Mutations in a minibinder against a bacterial RapZ C-terminal domain-containing protein

Target sequence: MEIIKNGTGRLRVTLFSFGFKHGHPEADLVWDVRFLPNPYWVPALKEYSGLEQEVARYVLDNEAGQEFLRLVEPLVQFTLNHHHRAKREMIRLAIGCTGGRHRSVAVTEFLGRALARRDYCVEVFHRDIDKR

Starting binder sequence: SLKKARKIVRKMVKVLKKAAKNKKLSKELLKEMKKLRKEIKKLIKSGEITKDQVGEMFNENPEEMDYVEEELSEDDLDAAFDYLLEN

Folding the sequences together gives this model.
Amino acid sequence: MEIIKNGTGRLRVTLFSFGFKHGHPEADLVWDVRFLPNPYWVPALKEYSGLEQEVARYVLDNEAGQEFLRLVEPLVQFTLNHHHRAKREMIRLAIGCTGGRHRSVAVTEFLGRALARRDYCVEVFHRDIDKR
Amino acid sequence: SLKKARKIVRKMVKVLKKAAKNKKLSKELLKEMKKLRKEIKKLIKSGEITKDQVGEMFNENPEEMDYVEEELSEDDLDAAFDYLLEN
């Protein structure tokens, strides 16, 4: 019996967050989400990360956030589907905000869950979440 | 009341942007920050607005605040922002 790799082993998706102030990522697709509300300016949220539910809600539970998610999710799925049809083995998708702790983390977590539900083999990490 | 707070925040944004452009807080900028702090503090103390509502008003100035966050060190930014909103 062979040990089967995570997912299908056909298209591997690396999805990660980063902060622009900590250097541009090495990725195939980069999405700048700095247009979303910045929790850094809200005293109650500043010291948490986009992993916290209240921060993620602040970033995403608003008109711009919901519109963005509604548009970006099908676009990413379309893009990944066509890369898969083209026999690509891996694609790296990076989500960026200024510090890489709040907005990009929240969006990355949402997309990671959405893609996992659709049988993509997705690795998720947060490059700059612990940086100042 | 909200309109008044927004005016004060826009002035705070301008001060922060100048500090970011110059990479330091001059005596003139510190004096303006002290004035703006007093003005916003009155509104918070009266119960007309909260600190979080004031914080949210900075997000109405996204380009300027992105520039400020990029150009100031996190230590300088924390110090300035905490000063403007602390009791």

All structures and effects described here were computed, and none was confirmed by experiment.

The first variant carried L77M in binder helix 5, where leucine lay against target Y40 and W41. It ranked about level with the starting design, which remained the running best. Methionine reached the same rings, suggesting that either hydrophobic side chain can serve here.

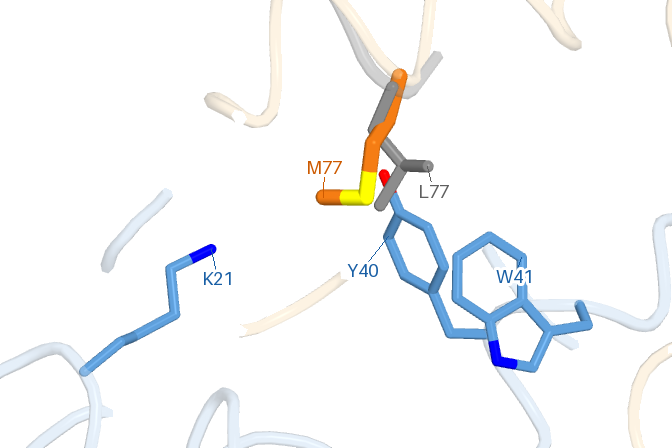
L77M near target K21, Y40 and W41, with the old side chain gray, the new one orange and target residues blue. Dashes in these pictures mark polar contacts in a single prediction; the text follows the consensus of the predictions, so the two can differ.

E56I replaced a helix 3 glutamate that rested against target Y58. Predicted affinity fell. Isoleucine still touched Y58, so the contacts do not explain the loss.

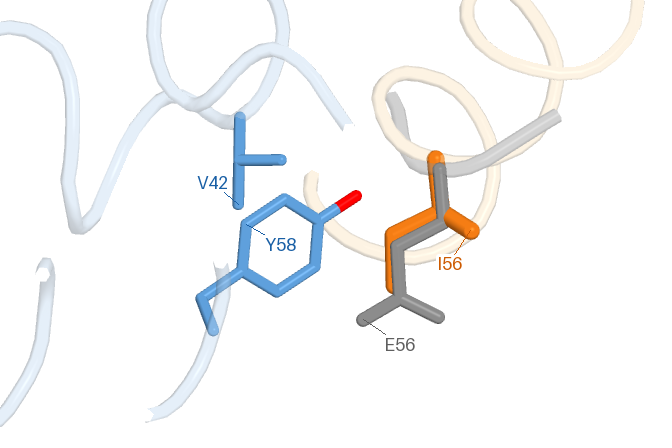
E56I with target V42 and Y58.

E74M and L77K were combined in helix 5. E74 had formed a salt bridge with target R101 and touched R132, while L77 met target Y40 and W41. The variant ranked far lower, and no reliable binding mode emerged. Removing an acid near arginines and placing a charge at a hydrophobic contact could each have contributed.

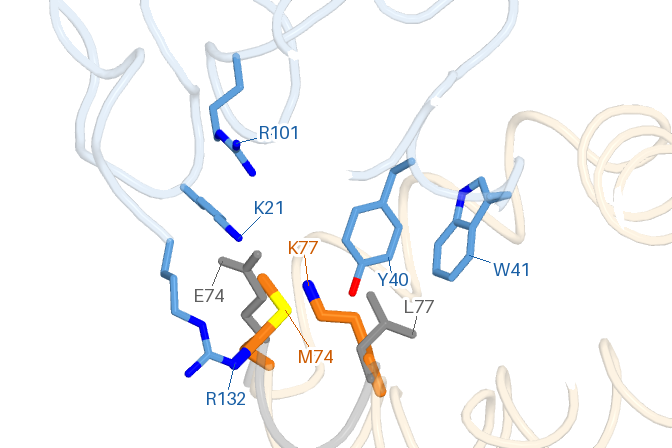
E74M and L77K with target Y40, W41, R101 and R132.

Next came E69D with E74Y. In helix 4, E69 had hydrogen-bonded to target N38 and, through the backbone, K21, touched W41 and T98, and paired with R103. E74 had met target R101 and R132. The variant was predicted to bind more weakly. The binder sat differently, with D69 forming only a salt bridge to K21 and Y74 making no lasting contact. Aspartate may be too short to reproduce the glutamate's contacts.

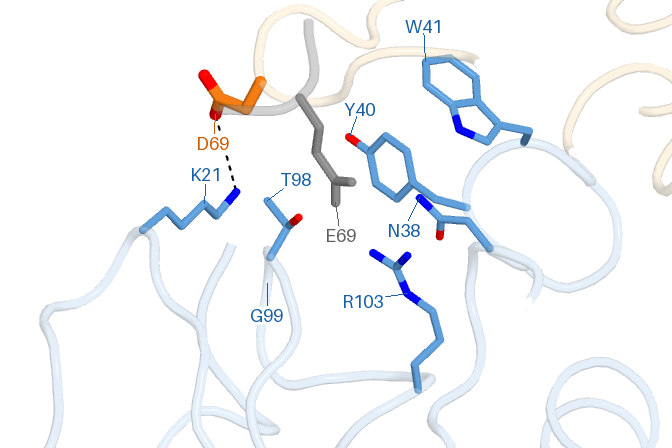
E69D with target K21, N38, W41, T98 and R103.

E69T altered the same glutamate beside target N38, W41 and R103, while D75E lengthened a helix 5 aspartate paired with target R132. Predicted affinity fell steeply, and the binder could not be placed with confidence. A short, branched threonine may lack the necessary reach, although its effect was not separated from that of D75E.

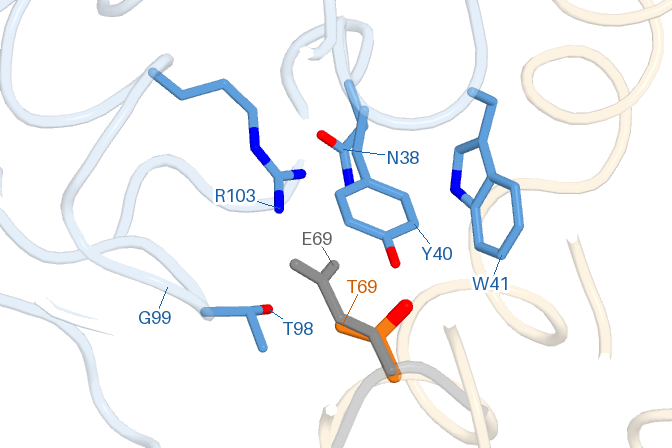
E69T with target N38, W41, T98 and R103.

M65K in helix 4 and L77Q in helix 5 both changed residues touching target W41, with L77 also meeting Y40. This pair ranked far below the running best and gave no dependable complex. Charged or polar side chains probably cover the tryptophan poorly.

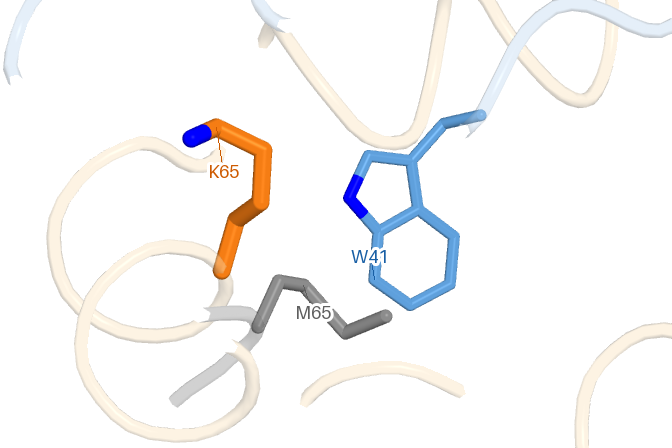
M65K with target W41.

N59S shortened a helix 3 asparagine that touched target P37 and N38 and hydrogen-bonded to Y58 and the N38 backbone. Predicted affinity was essentially unchanged, and the mutation was not retained. Serine kept only the backbone bond, which suggests that the asparagine's other contacts were dispensable.

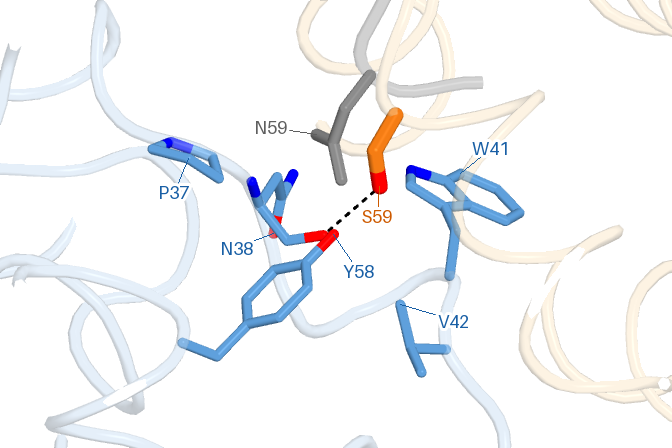
N59S with target P37, N38 and Y58.

E69Q removed the charge from the glutamate that paired with target R103 and contacted K21, N38, W41 and T98. The variant was predicted to bind more tightly and became the running best. Glutamine lost the salt bridge but kept the other contacts and also reached target Y40. A neutral amide of the same length may be easier to bury beside the aromatic rings.

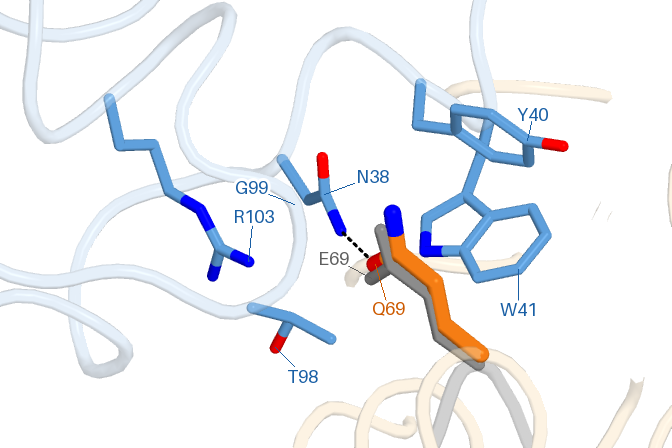
E69Q with target N38, Y40, W41, T98 and R103.

L72Y changed a residue in the loop after helix 4 that made a backbone hydrogen bond with target K21. The mutation was expected to hurt binding. Tyrosine preserved that bond and added nothing, leaving the cause unclear.

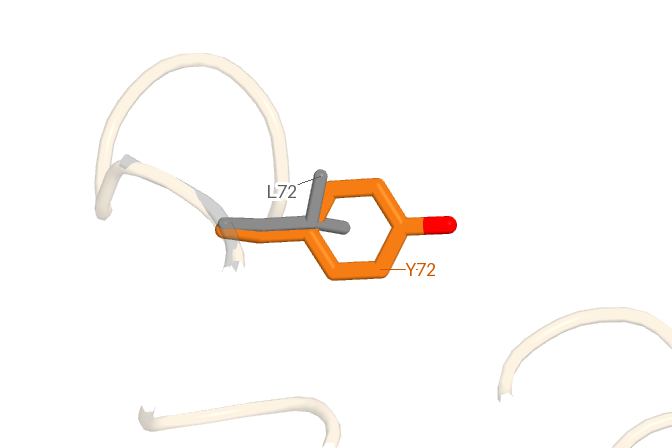
L72Y, with no target residue close enough to be drawn.

In helix 4, E70M replaced a glutamate paired with target R34. Predicted affinity rose, and the mutation joined E69Q in the running best. Methionine lay against target F20, K21 and T98, and this largely nonpolar contact apparently outweighed the lost salt bridge.

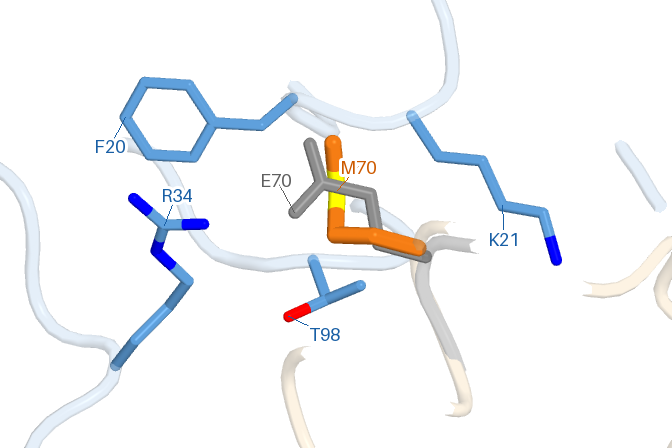
E70M with target F20, K21, R34 and T98.

G55A and D66V were introduced together. G55 in helix 3 had only grazed target W41, V42 and P43, and D66 in helix 4 had formed a salt bridge with target R103. The variant was predicted to bind much more weakly. A55 touched V42 and V66 touched target R34, but the bridge was gone, and binder D52 and E56 lost their hold on target V42, A44 and Y58. The missing charge, crowding by the added methyl group at 55, or both may have been responsible.

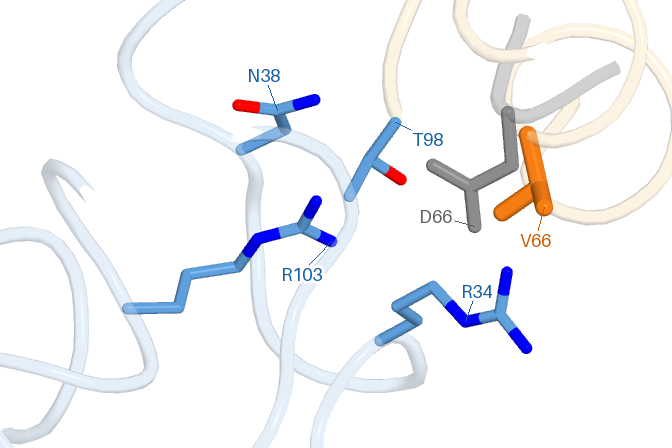
D66V with target R34, N38, T98 and R103.

M65Y and L72W put aromatic rings in place of the methionine against target W41 and the loop leucine backbone-bonded to target K21. The ranking dropped sharply, and the placement of the binder became uncertain. Excess bulk is a plausible cause, though neither mutation can be singled out.

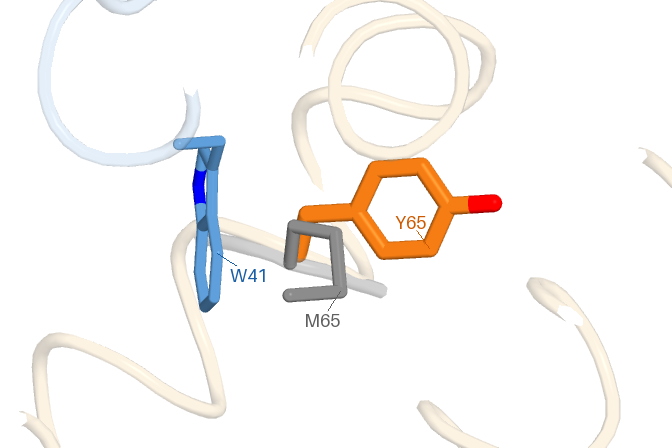
M65Y with target W41.

S73F changed a loop serine just before helix 5 that made only glancing contact with target K21. It was expected to hurt binding severely. Phenylalanine found no stable partner on the target. Serine often caps the start of a helix, so the loss may have arisen within the binder.

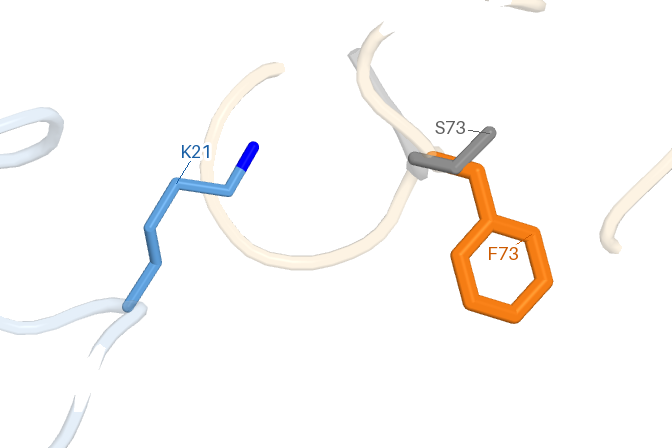
S73F with target K21.

D52R was paired with L72E. In helix 3, D52 had touched target V42 and A44 and hydrogen-bonded to the A44 backbone, while L72 had its backbone bond with target K21. Predicted affinity fell a long way. R52 lay against target Y58 instead, and E72 formed a salt bridge with K21 and a hydrogen bond with Y40. Binder Q69 lost target W41 and binder L77 lost Y40, so the new polar contacts may have come at the expense of packing around these rings.

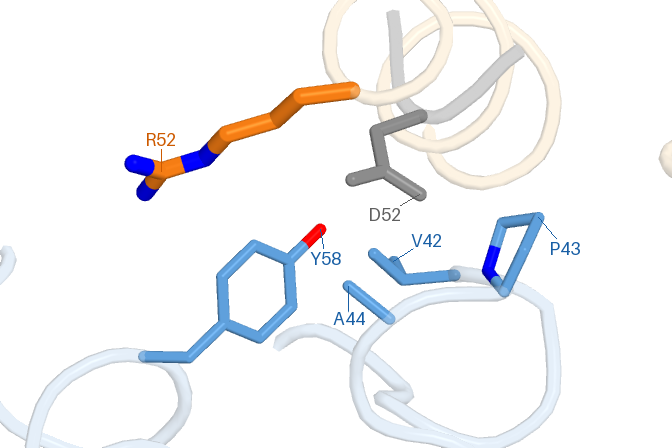
D52R with target V42, P43, A44 and Y58.

R37Q in helix 2 and Y83W in the C-terminal loop changed residues with no persistent target contact. The variant ranked higher, and both mutations entered the running best. Neither new residue engaged the target steadily. Elsewhere, binder E56, D66 and E74 gained hydrogen bonds to target Y58, N38 and Y40, respectively, while other contacts lapsed. Any benefit was probably indirect.

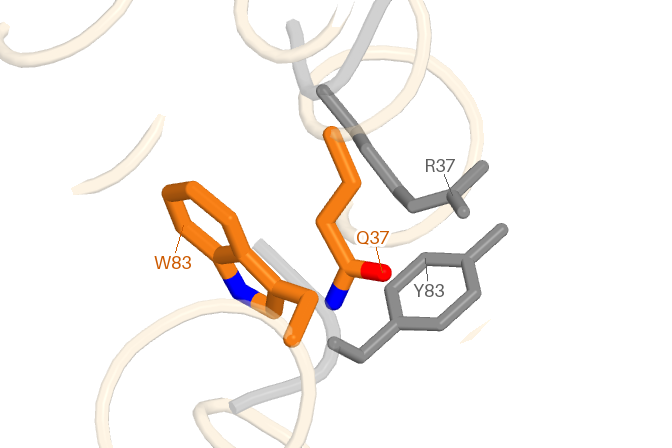
R37Q and Y83W, with no target residue close enough to be drawn.

Q69E, combined with D75E, restored the acid at the position contacting target K21, N38, Y40, W41 and T98. D75 by then only brushed target R132. The pair was expected to hurt binding. E69 kept the glutamine's contacts without regaining the bridge to target R103, and E75 had no regular partner. This agreed with the earlier preference for a neutral residue at 69, although D75E may have shared in the loss.

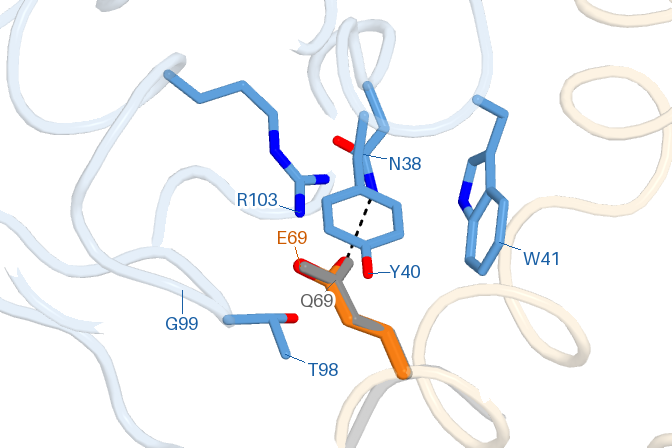
Q69E with target N38, Y40, W41, T98 and R103.

V68T introduced a hydroxyl at a helix 4 valine that lightly touched target W41. The variant ranked far lower, with no trustworthy binding arrangement. Since the two residues are similar in shape, hydrophobic character probably matters here, perhaps for the binder's own packing.

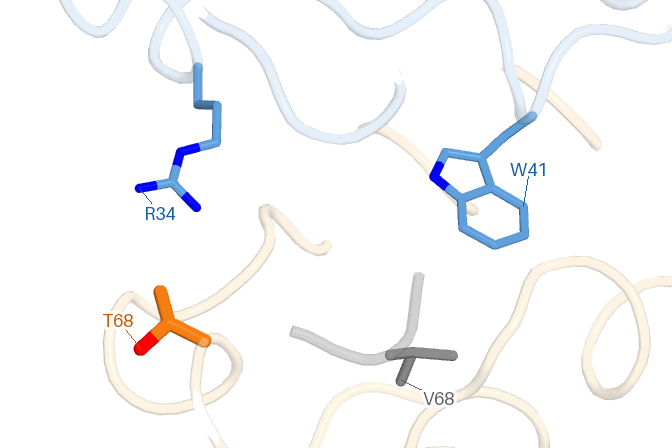
V68T, laid onto the earlier design's pose, with target R34 and W41.

N61Y and L84D changed a loop asparagine with no consistent target contact and a C-terminal leucine that rested against target P43. The variant was predicted to bind more tightly, and both mutations were retained. Neither new side chain held a contact with the target, but binder K51 now met P43 and binder D52 lay against target V42 and A44, while binder L85 left P43 and K46. Helix 3 may have settled more favorably, though neither mutation can be credited alone.

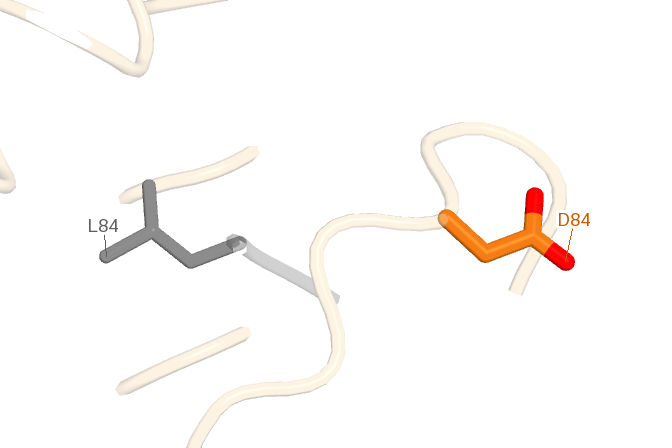
L84D, with the old binder laid onto the new pose and no target residue close enough to be drawn.

That variant was the best overall, carrying R37Q, N61Y, E69Q, E70M, Y83W and L84D. It ranked far above the starting design, and its interface was predicted with confidence.

Final binder sequence: SLKKARKIVRKMVKVLKKAAKNKKLSKELLKEMKKLQKEIKKLIKSGEITKDQVGEMFNEYPEEMDYVQMELSEDDLDAAFDWDLEN

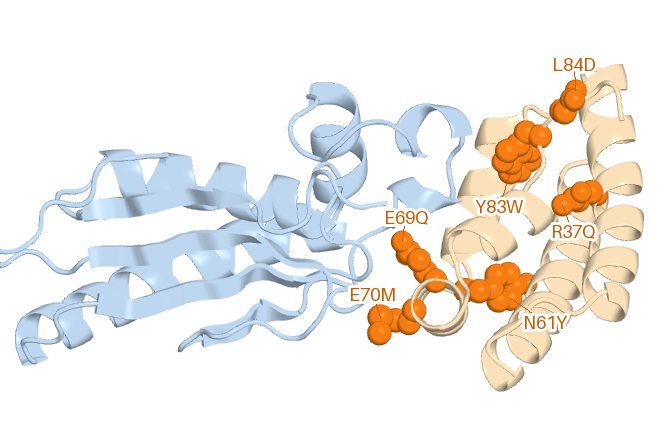
The final complex, with the target pale blue, the binder pale orange and side chains that differ from the start shown as orange spheres.

The predictions favored a hydrophobic surface around target Y40 and W41, supplied by binder F58, M65, L77 and F81, with methionine tolerated at 77 and valine preferred to threonine at nearby 68. The clearest preferences were for neutral glutamine at binder position 69, hydrogen-bonding to target N38, and methionine at 70, against target F20, K21 and T98. Around this center, the best design placed acids opposite basic target residues, with D66 at R103, E74 at K21, D75 at R132 and D78 at K46 and R132. Binder D52 and N59 bonded to the target backbone at A44 and N38, with serine also adequate at 59, and glutamate was favored over isoleucine at 56. The predictions argued against aromatic residues at binder positions 72 and 73. With less certainty, because the mutations came in pairs, they also disfavored shortening residue 69, enlarging G55, replacing the acids at 52, 66 and 74, and putting lysine or tyrosine at 65 or a charged or polar side chain at 77.